# Changing a minibinder against a MarR family regulator

The target is a DNA-binding MarR family transcriptional regulator from Eubacteriales.

Target sequence: MAKREKLIEFDTLLQELFKSNNCQLKELLHDLVTPTQFFLLKLIATKESCKAADIAHILDISPSAATTILDRLCKNGWVERDRSDKDRRIVWLKVTESGKTLLSDIEAKRFKLLVSQFDNITAEEIERTCEVFKKILKRR

Starting binder sequence: SSSEAEDALFFFLQFAFFLIDAVEDTDDPDEIDYYERLADDIISEFSHYFENVPNDEQLTSLFRAAARILRRAIRRRKRR

Computed backbone of the complex, before any changes:
């Protein structure tokens, strides 16, 4: 009985932490990027060879709509275009150093928010919590 | 504006790209199978959400695109 009541409490707290983290992340991202911009930055950064036609196809939108979205990313200085000398129909996409810095900044700010949530929590308590999560995630 | 659907999409995007990186960083077939199951579960939950909650069509489209990329990354790693 005591374990079941503690599991109910744990479930409630886990949901509250999840919601709190999502709210903080949303606030961070809303000041910096739209969901579409964040997706495209991560996508272009992840793919080694990404061309403008890929974006239109991936998002299932017209080439002109993809161009409009990409124009904004370029205007913000986060993405650059490089038209292929071999085939002028191909426009390669790269995340700029400014775009990489933005993505790195987002991760750093997210981690700082995490750290601040743990101001009153000892390294030993964090270690114990991590060990519990490892048991949960490794079972089955 | 700030909506539940937009919050859900940001979470899914963050988690999807985390899984893409994780599945690409491992050669362990058991870990790849685990990441596939986790991806299938989260895609299923968020598909149900986006089918049942009124939202901007653009958000649903973006979810579908991210889910396709995640599944392709897992398939590439599983090869046979």
């Amino acid at each position: 009985m005591a374990k079941r009541e503690k599991l109910i409490e744990f479930d409630t707290l886990l949901q509250e932490l999840f919601k709190s983290n999502n709210c903080q992340l949303k606030e961070l991202l809303h000041d910096l990027v739209t969901p579409t911009q964040f997706f495209l930055l991560k996508l272009i950064a992840t793919k080694e060879s990404c061309k403008a036609a890929d974006i239109a196809h991936i998002l299932d939108i017209s080439p002109s709509a993809a161009t409009t979205i990409l124009d904004r990313l370029c205007k913000n200085g986060w993405v650059e275009r490089d038209r292929s000398d071999k085939d002028r129909r191909i426009v390669w996409l790269k995340v700029t150093e400014s775009g990489k810095t933005l993505l790195s900044d987002i991760e750093a700010k997210r981690f700082k928010l995490l750290v601040s949530q743990f101001d009153n929590i000892t390294a030993e308590e964090i270690e114990r919590t991590c060990e519990v999560f490892k048991k949960i995630l490794k079972r089955r | 504006s700030s909506s539940e659907a937009e919050d859900a999409l940001f979470f899914f995007l963050q988690f999807a790209f985390f899984l893409i990186d994780a599945v690409e960083d491992t050669d362990d077939p058991d870990e790849i199978d685990y990441y596939e199951r986790l991806a299938d579960d989260i895609i299923s939950e968020f598909s149900h959400y986006f089918e049942n909650v009124p939202n901007d069509e653009q958000l649903t489209s973006l979810f579908r695109a991210a889910a396709r990329i995640l599944r392709r990354a897992i398939r590439r790693r599983k090869r046979r």

All structures and effects on binding here are computational predictions, not measurements.

Design 1. Binder Q14, on helix 1, only grazes target L25 and R110. Does Q14F show enhanced affinity over the starting design? Prediction: yes, enhanced. F14 nestles against target L25, L29, F38, I106 and R110, a mostly nonpolar patch that probably suits a ring better than an amide. This becomes the working design.

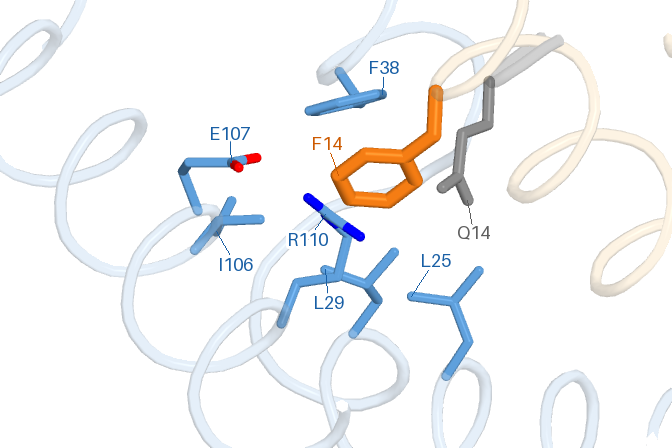
Q14F among target L25, L29, F38, I106 and R110, with the old side chain gray, the new orange and target residues blue. Dashes in these pictures mark polar contacts in a single prediction; a bond that most other predictions lack is treated as absent in the text.

Design 2. Binder F10 (helix 1) lies against target L29, V33, T34, P35 and F38, while F46 (helix 2) has no steady contact. Is F10Y+F46Y predicted to strengthen or weaken binding? Prediction: neither, so the working design stays. Y10 hydrogen-bonds to the target's V33 backbone but loses F38, possibly an even trade. Y46 just brushes target F18.

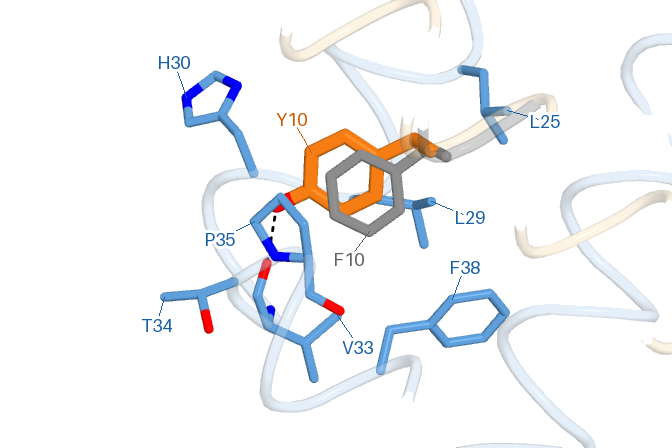
F10Y beside target L29, V33, T34, P35 and F38.

Design 3. Binder L13 (helix 1) rests on target P35, F38 and F39. Would L13D likely compromise the binder's hold? Prediction: yes, severely, and it is dropped. No reliable complex emerges, probably because burying a carboxylate among nonpolar rings is costly.

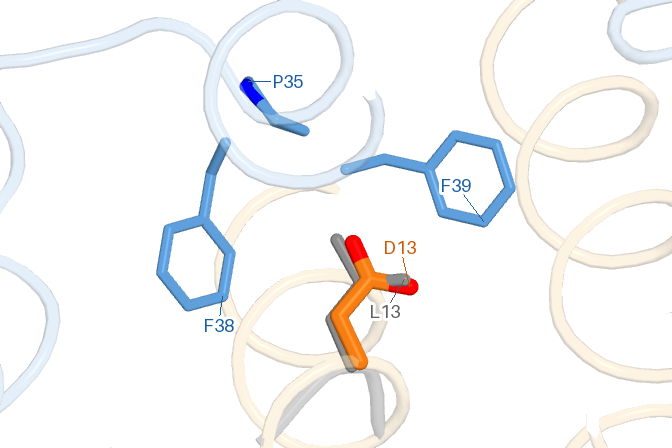
L13D, overlaid on the earlier pose, with target P35, F38 and F39.

Design 4. Binder F11 touches target F18, F14 fills the patch around target L29 and F38, and R68 (helix 3) hydrogen-bonds to the target's I58 backbone. Say whether F11Y+F14I+R68H raises binding. Prediction: it doesn't; it lowers it, and is discarded. Y11 shifts to target N22, I14 keeps only L25 and L29, and H68 loses the hydrogen bond. Any of these could outweigh the salt bridges gained elsewhere.

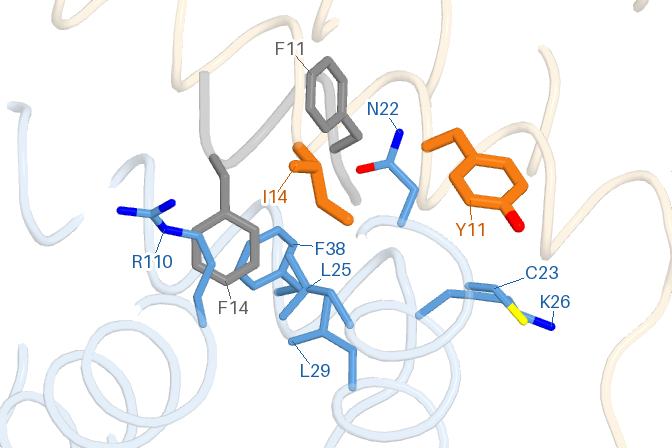
F14I and F11Y near target N22, L25, L29, F38 and R110.

Design 5. Binder D7 (helix 1) meets target K26, L13 meets P35, F38 and F39, and Y34 (helix 2) meets L137 and K138. Does D7E+L13V+Y34F show enhanced affinity over the working design? Prediction: no, comparable, so nothing is kept. E7 adds target C23 and F34 retains L137. V13 still reaches target F38 and F39, suggesting that a smaller side chain can serve here if nonpolar.

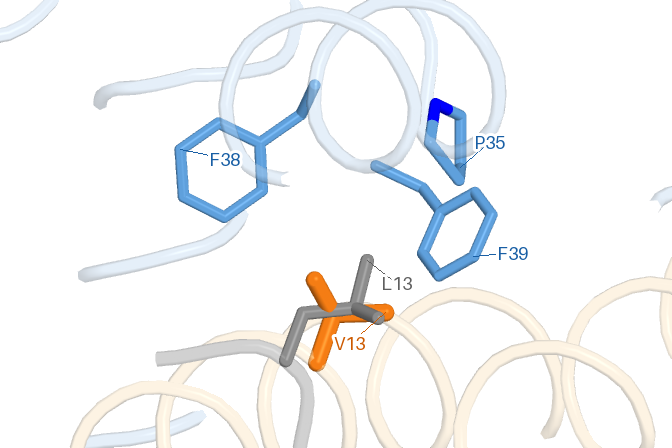
L13V beside target P35, F38 and F39.

Design 6. Binder S3, early in helix 1, hydrogen-bonds to target K26. Is S3W predicted to strengthen or weaken binding? Prediction: neither; the working design stands. W3 leans on target F18 instead, perhaps offsetting the lost bond.

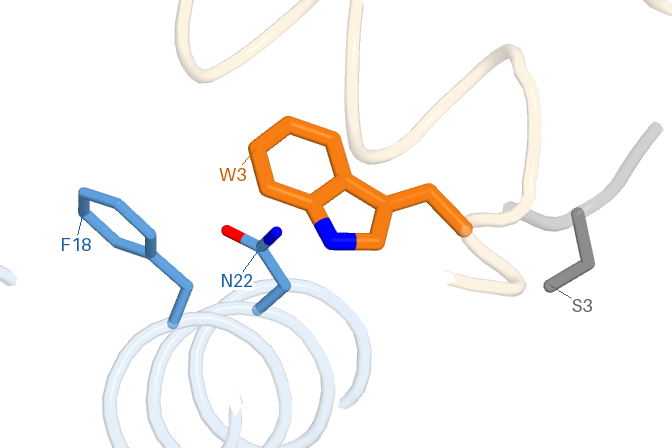
S3W near target F18 and N22, with the old binder overlaid on the new pose.

Design 7. Binder E6 (helix 1) touches target P35, F11 touches F18, and I69 (helix 3) touches L43. Would E6K+F11Y+I69M likely compromise the hold? Prediction: yes, badly, and it is set aside. The binder finds no dependable placement. A charge reversal and two altered nonpolar contacts arrive together, so the cause is unresolved.

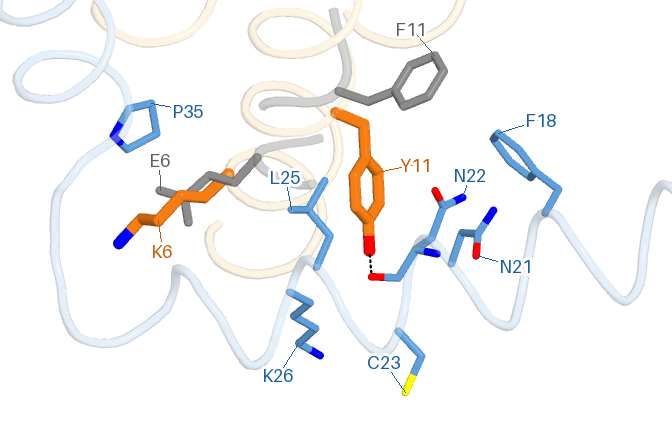
F11Y and E6K near target F18, N22, K26 and P35.

Design 8. Binder S3 bonds to target K26, and L13 covers P35, F38 and F39. Say whether S3E+L13D raises binding. Prediction: it doesn't; it lowers it sharply, and is dropped. The binding mode becomes uncertain, as with L13D alone, so the aspartate is probably explanation enough.

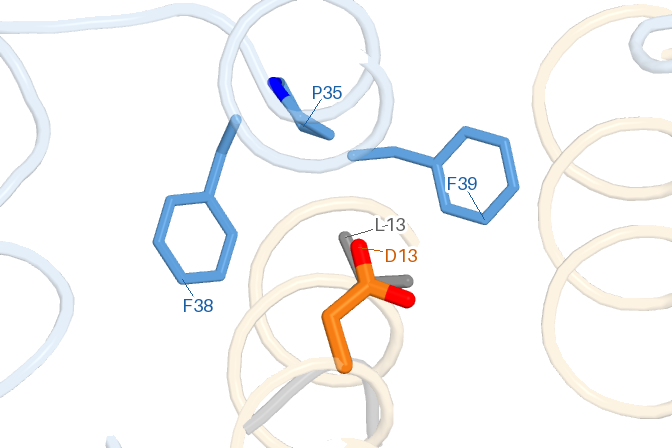
L13D, superimposed on the earlier pose, by target P35, F38 and F39.

Design 9. Binder E31 (helix 2) makes no lasting target contact. Does E31D show enhanced affinity? Prediction: no, comparable, and it is not adopted. D31 also stays off the target and keeps the charge, which probably explains the small effect.

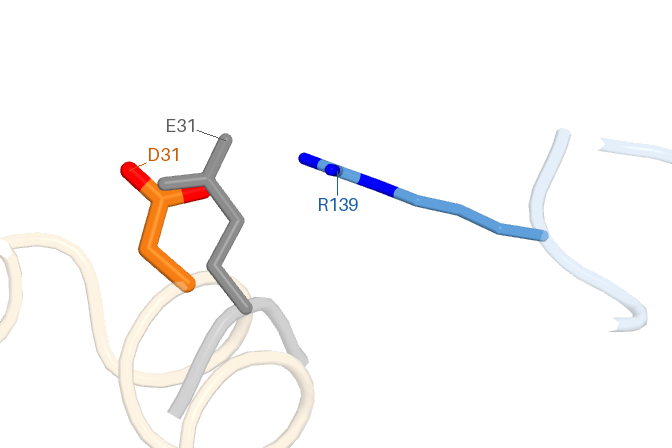
E31D with target R139.

Design 10. Binder L62 (helix 3) sits against target P35, T36 and F39. Is L62W predicted to strengthen or weaken binding? Prediction: weaken it greatly, so leucine stays. No convincing complex forms; tryptophan is probably too bulky for this space.

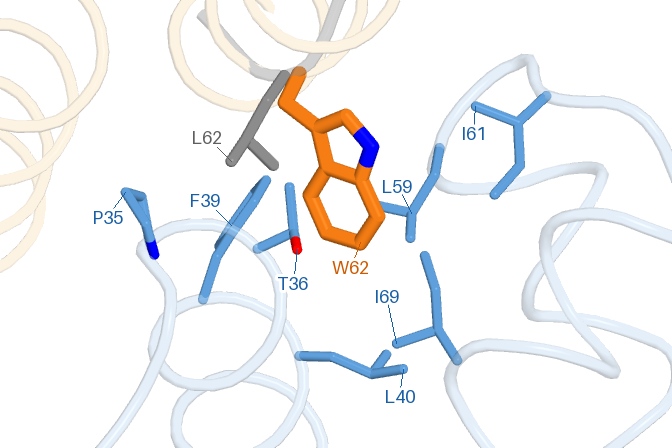
L62W among target P35, T36, F39, L40 and L59.

Design 11. Neither binder A8 (helix 1) nor E45 (helix 2) steadily touches the target. Would A8L+E45Q likely compromise the hold? Prediction: unlikely; the hold would probably tighten. L8 reaches target F18, while Q45 makes no contact. The added nonpolar packing is a plausible reason, though neither change is tried alone. Both join the working design.

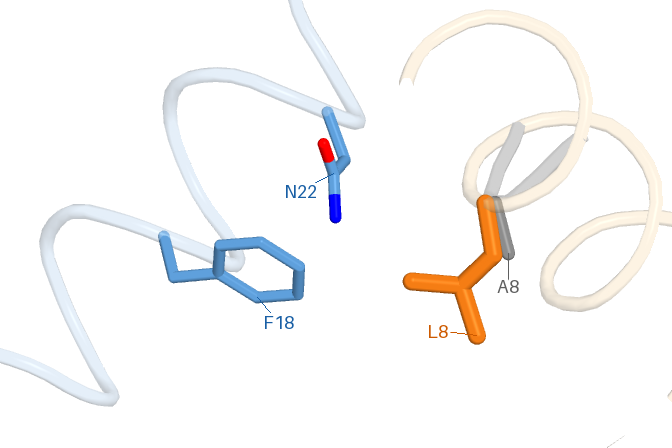
A8L beside target F18 and N22.

Design 12. Binder D7 touches target N22 and K26, F10 touches L25, L29, V33, T34, P35 and F38, and R72 (helix 3) has no steady partner. Say whether D7A+F10Y+R72E raises binding. Prediction: it does, by a large margin, and all three carry forward. A7 keeps both neighbors, and E72 stays clear of the target. Y10 loses F38 but adds K26 and a hydrogen bond to the target's V33 backbone. That bond brought no net gain in design 2, so it cannot simply take the credit. Helix-favoring alanine or the altered charges may contribute.

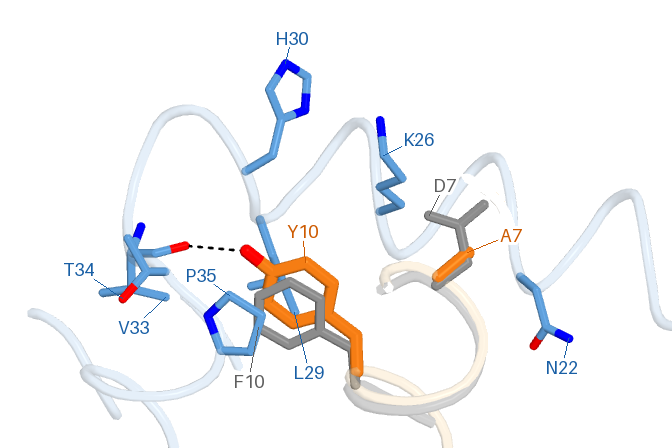
F10Y and D7A near target N22, K26, L29, V33 and P35.

Design 13. Binder S3 now only skims target K26, L9 (helix 1) touches P35, and E31 has no partner. Does S3E+L9S+E31D show enhanced affinity? Prediction: no, comparable; the working design is unchanged. E3 meets target K26, S9 still touches P35, and D31 stays free. Binder E6 gains a hydrogen bond to target H30 and binder L59 reaches P35, perhaps compensating for the smaller residue 9.

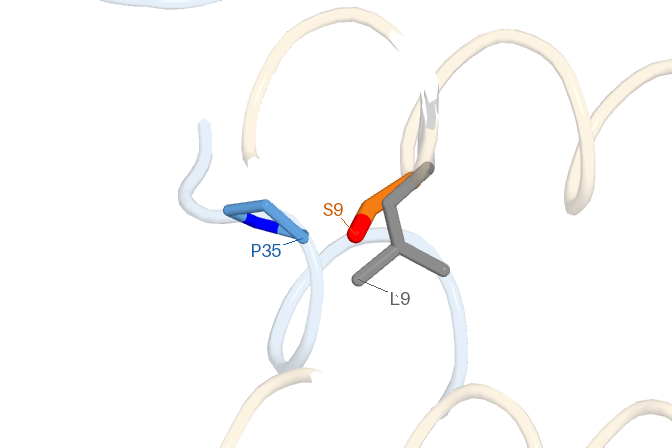
L9S beside target P35.

Design 14. Binder F18 (helix 1) and S61 (helix 3) both lack steady target contacts. Is F18A+S61F predicted to strengthen or weaken binding? Prediction: weaken it greatly, and neither is kept. A18 touches nothing on the target. F61 reaches target L59 and D60, while binder I69 loses target F39. The new ring may displace helix 3, and removing binder F18 might loosen the fold.

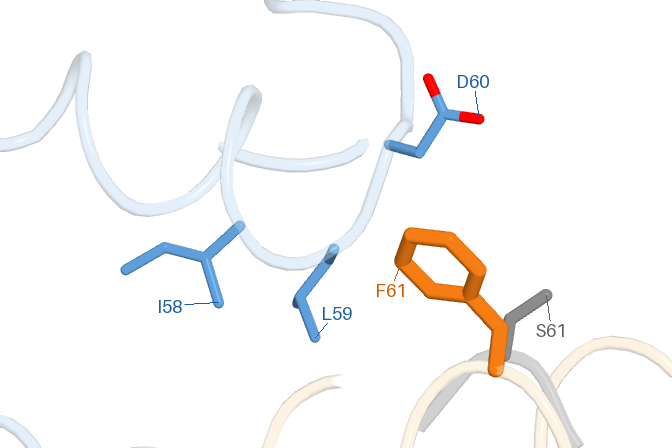
S61F beside target I58, L59 and D60.

Design 15. Binder A7 touches target N22 and K26, L8 touches F18, and Y10 spans L25, K26, L29, T34 and P35 while bonding to V33. Would A7E+L8F+Y10H likely compromise the hold? Prediction: yes, severely, so it is discarded. No trustworthy arrangement emerges. Histidine may fill tyrosine's site poorly, but the three effects cannot be separated.

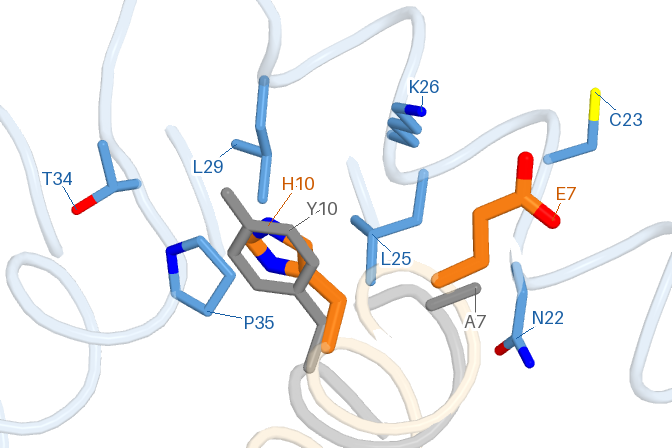
Y10H and A7E near target N22, K26, L29, T34 and P35.

Design 16. Binder S61 has no steady hold on the target. Say whether S61F alone raises binding. Prediction: it doesn't; it lowers it steeply, so serine stays. The complex cannot be placed reliably. This change suffices for a large loss, probably by crowding the target near L59.

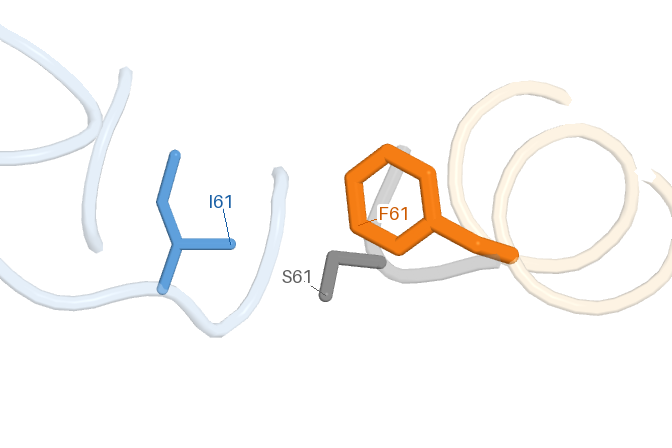
S61F with target I61.

Design 17. Binder F46 and S61 are both without lasting target contacts. Does F46Y+S61F show enhanced affinity? Prediction: no, greatly diminished, and it is dropped. The docking is again uncertain, most likely because of the ring at binder position 61.

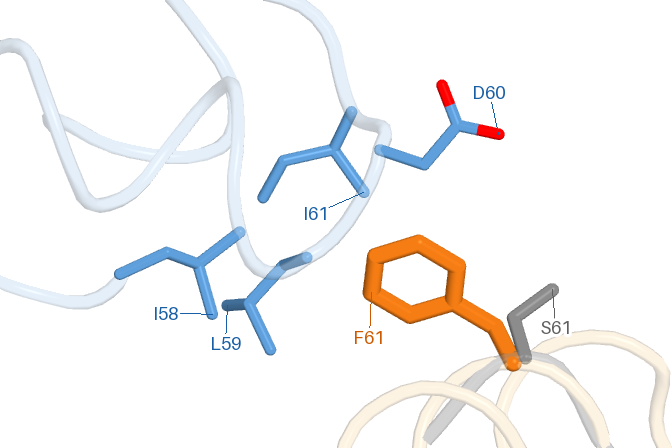
S61F, overlaid on the earlier pose, near target I58, L59, D60 and I61.

Design 18. Binder L13 lies on target P35, F38 and F39, while S61 has no regular partner. Is L13D+S61F predicted to strengthen or weaken binding? Prediction: weaken it drastically, and it is set aside. No credible complex appears, consistent with each change's effect alone.

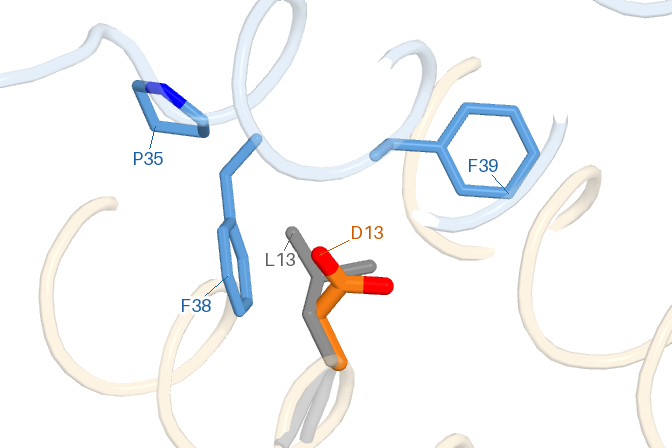
L13D, placed on the earlier pose, against target P35, F38 and F39.

Design 19. Binder Y34 now touches target R139. Would Y34F likely compromise the hold? Prediction: unlikely; the hold probably stays the same, and Y34 is retained. F34 keeps target R139 and adds L137, suggesting that the hydroxyl matters little.

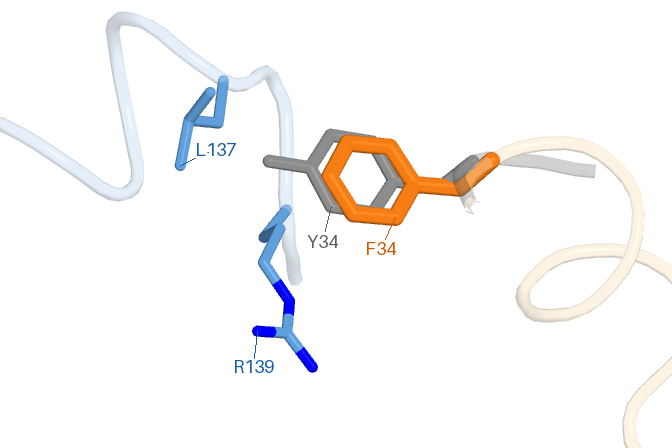
Y34F beside target L137 and R139.

The best overall is design 12, carrying D7A+A8L+F10Y+Q14F+E45Q+R72E. Its modelled interface is confident, and it is predicted to bind far better than the starting design.

Final binder sequence: SSSEAEALLYFFLFFAFFLIDAVEDTDDPDEIDYYERLADDIISQFSHYFENVPNDEQLTSLFRAAARILREAIRRRKRR

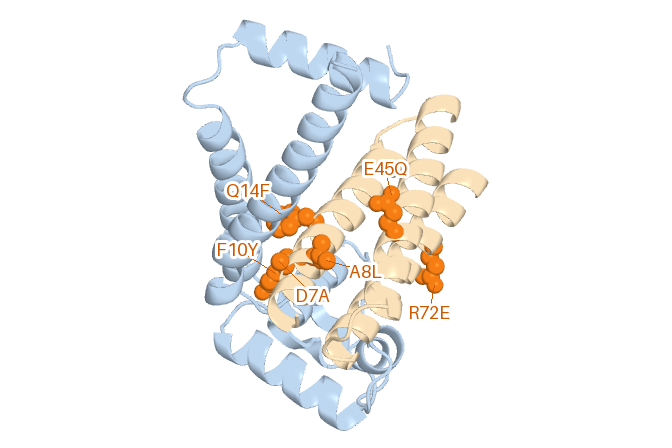
The final complex, with the target pale blue, the binder pale orange and changed side chains as orange spheres.

For this target, the predictions favor a largely nonpolar face built from binder helices 1 and 3. On helix 1, they favor phenylalanine at 14 for the patch around target L25, L29 and F38, and leucine or possibly valine at 13. Position 10 suits an aromatic ring, with tyrosine also bonding to the target's V33 backbone. Binder L8 and F11 cover target F18, and binder F17 covers target F39, K42 and L43. Alanine at 7 belongs to the best combination, though its own share is unknown.

On helix 3, binder L62, A65, A66 and I69 surround target F39, and R68 bonds to the target's I58 backbone. The predictions favor leucine at 62 and a small residue at 61, while binder positions 3, 31 and 34 appear tolerant. The clearest things to avoid are aspartate at 13, tryptophan at 62 and phenylalanine at 61, each predicted to weaken binding greatly on its own.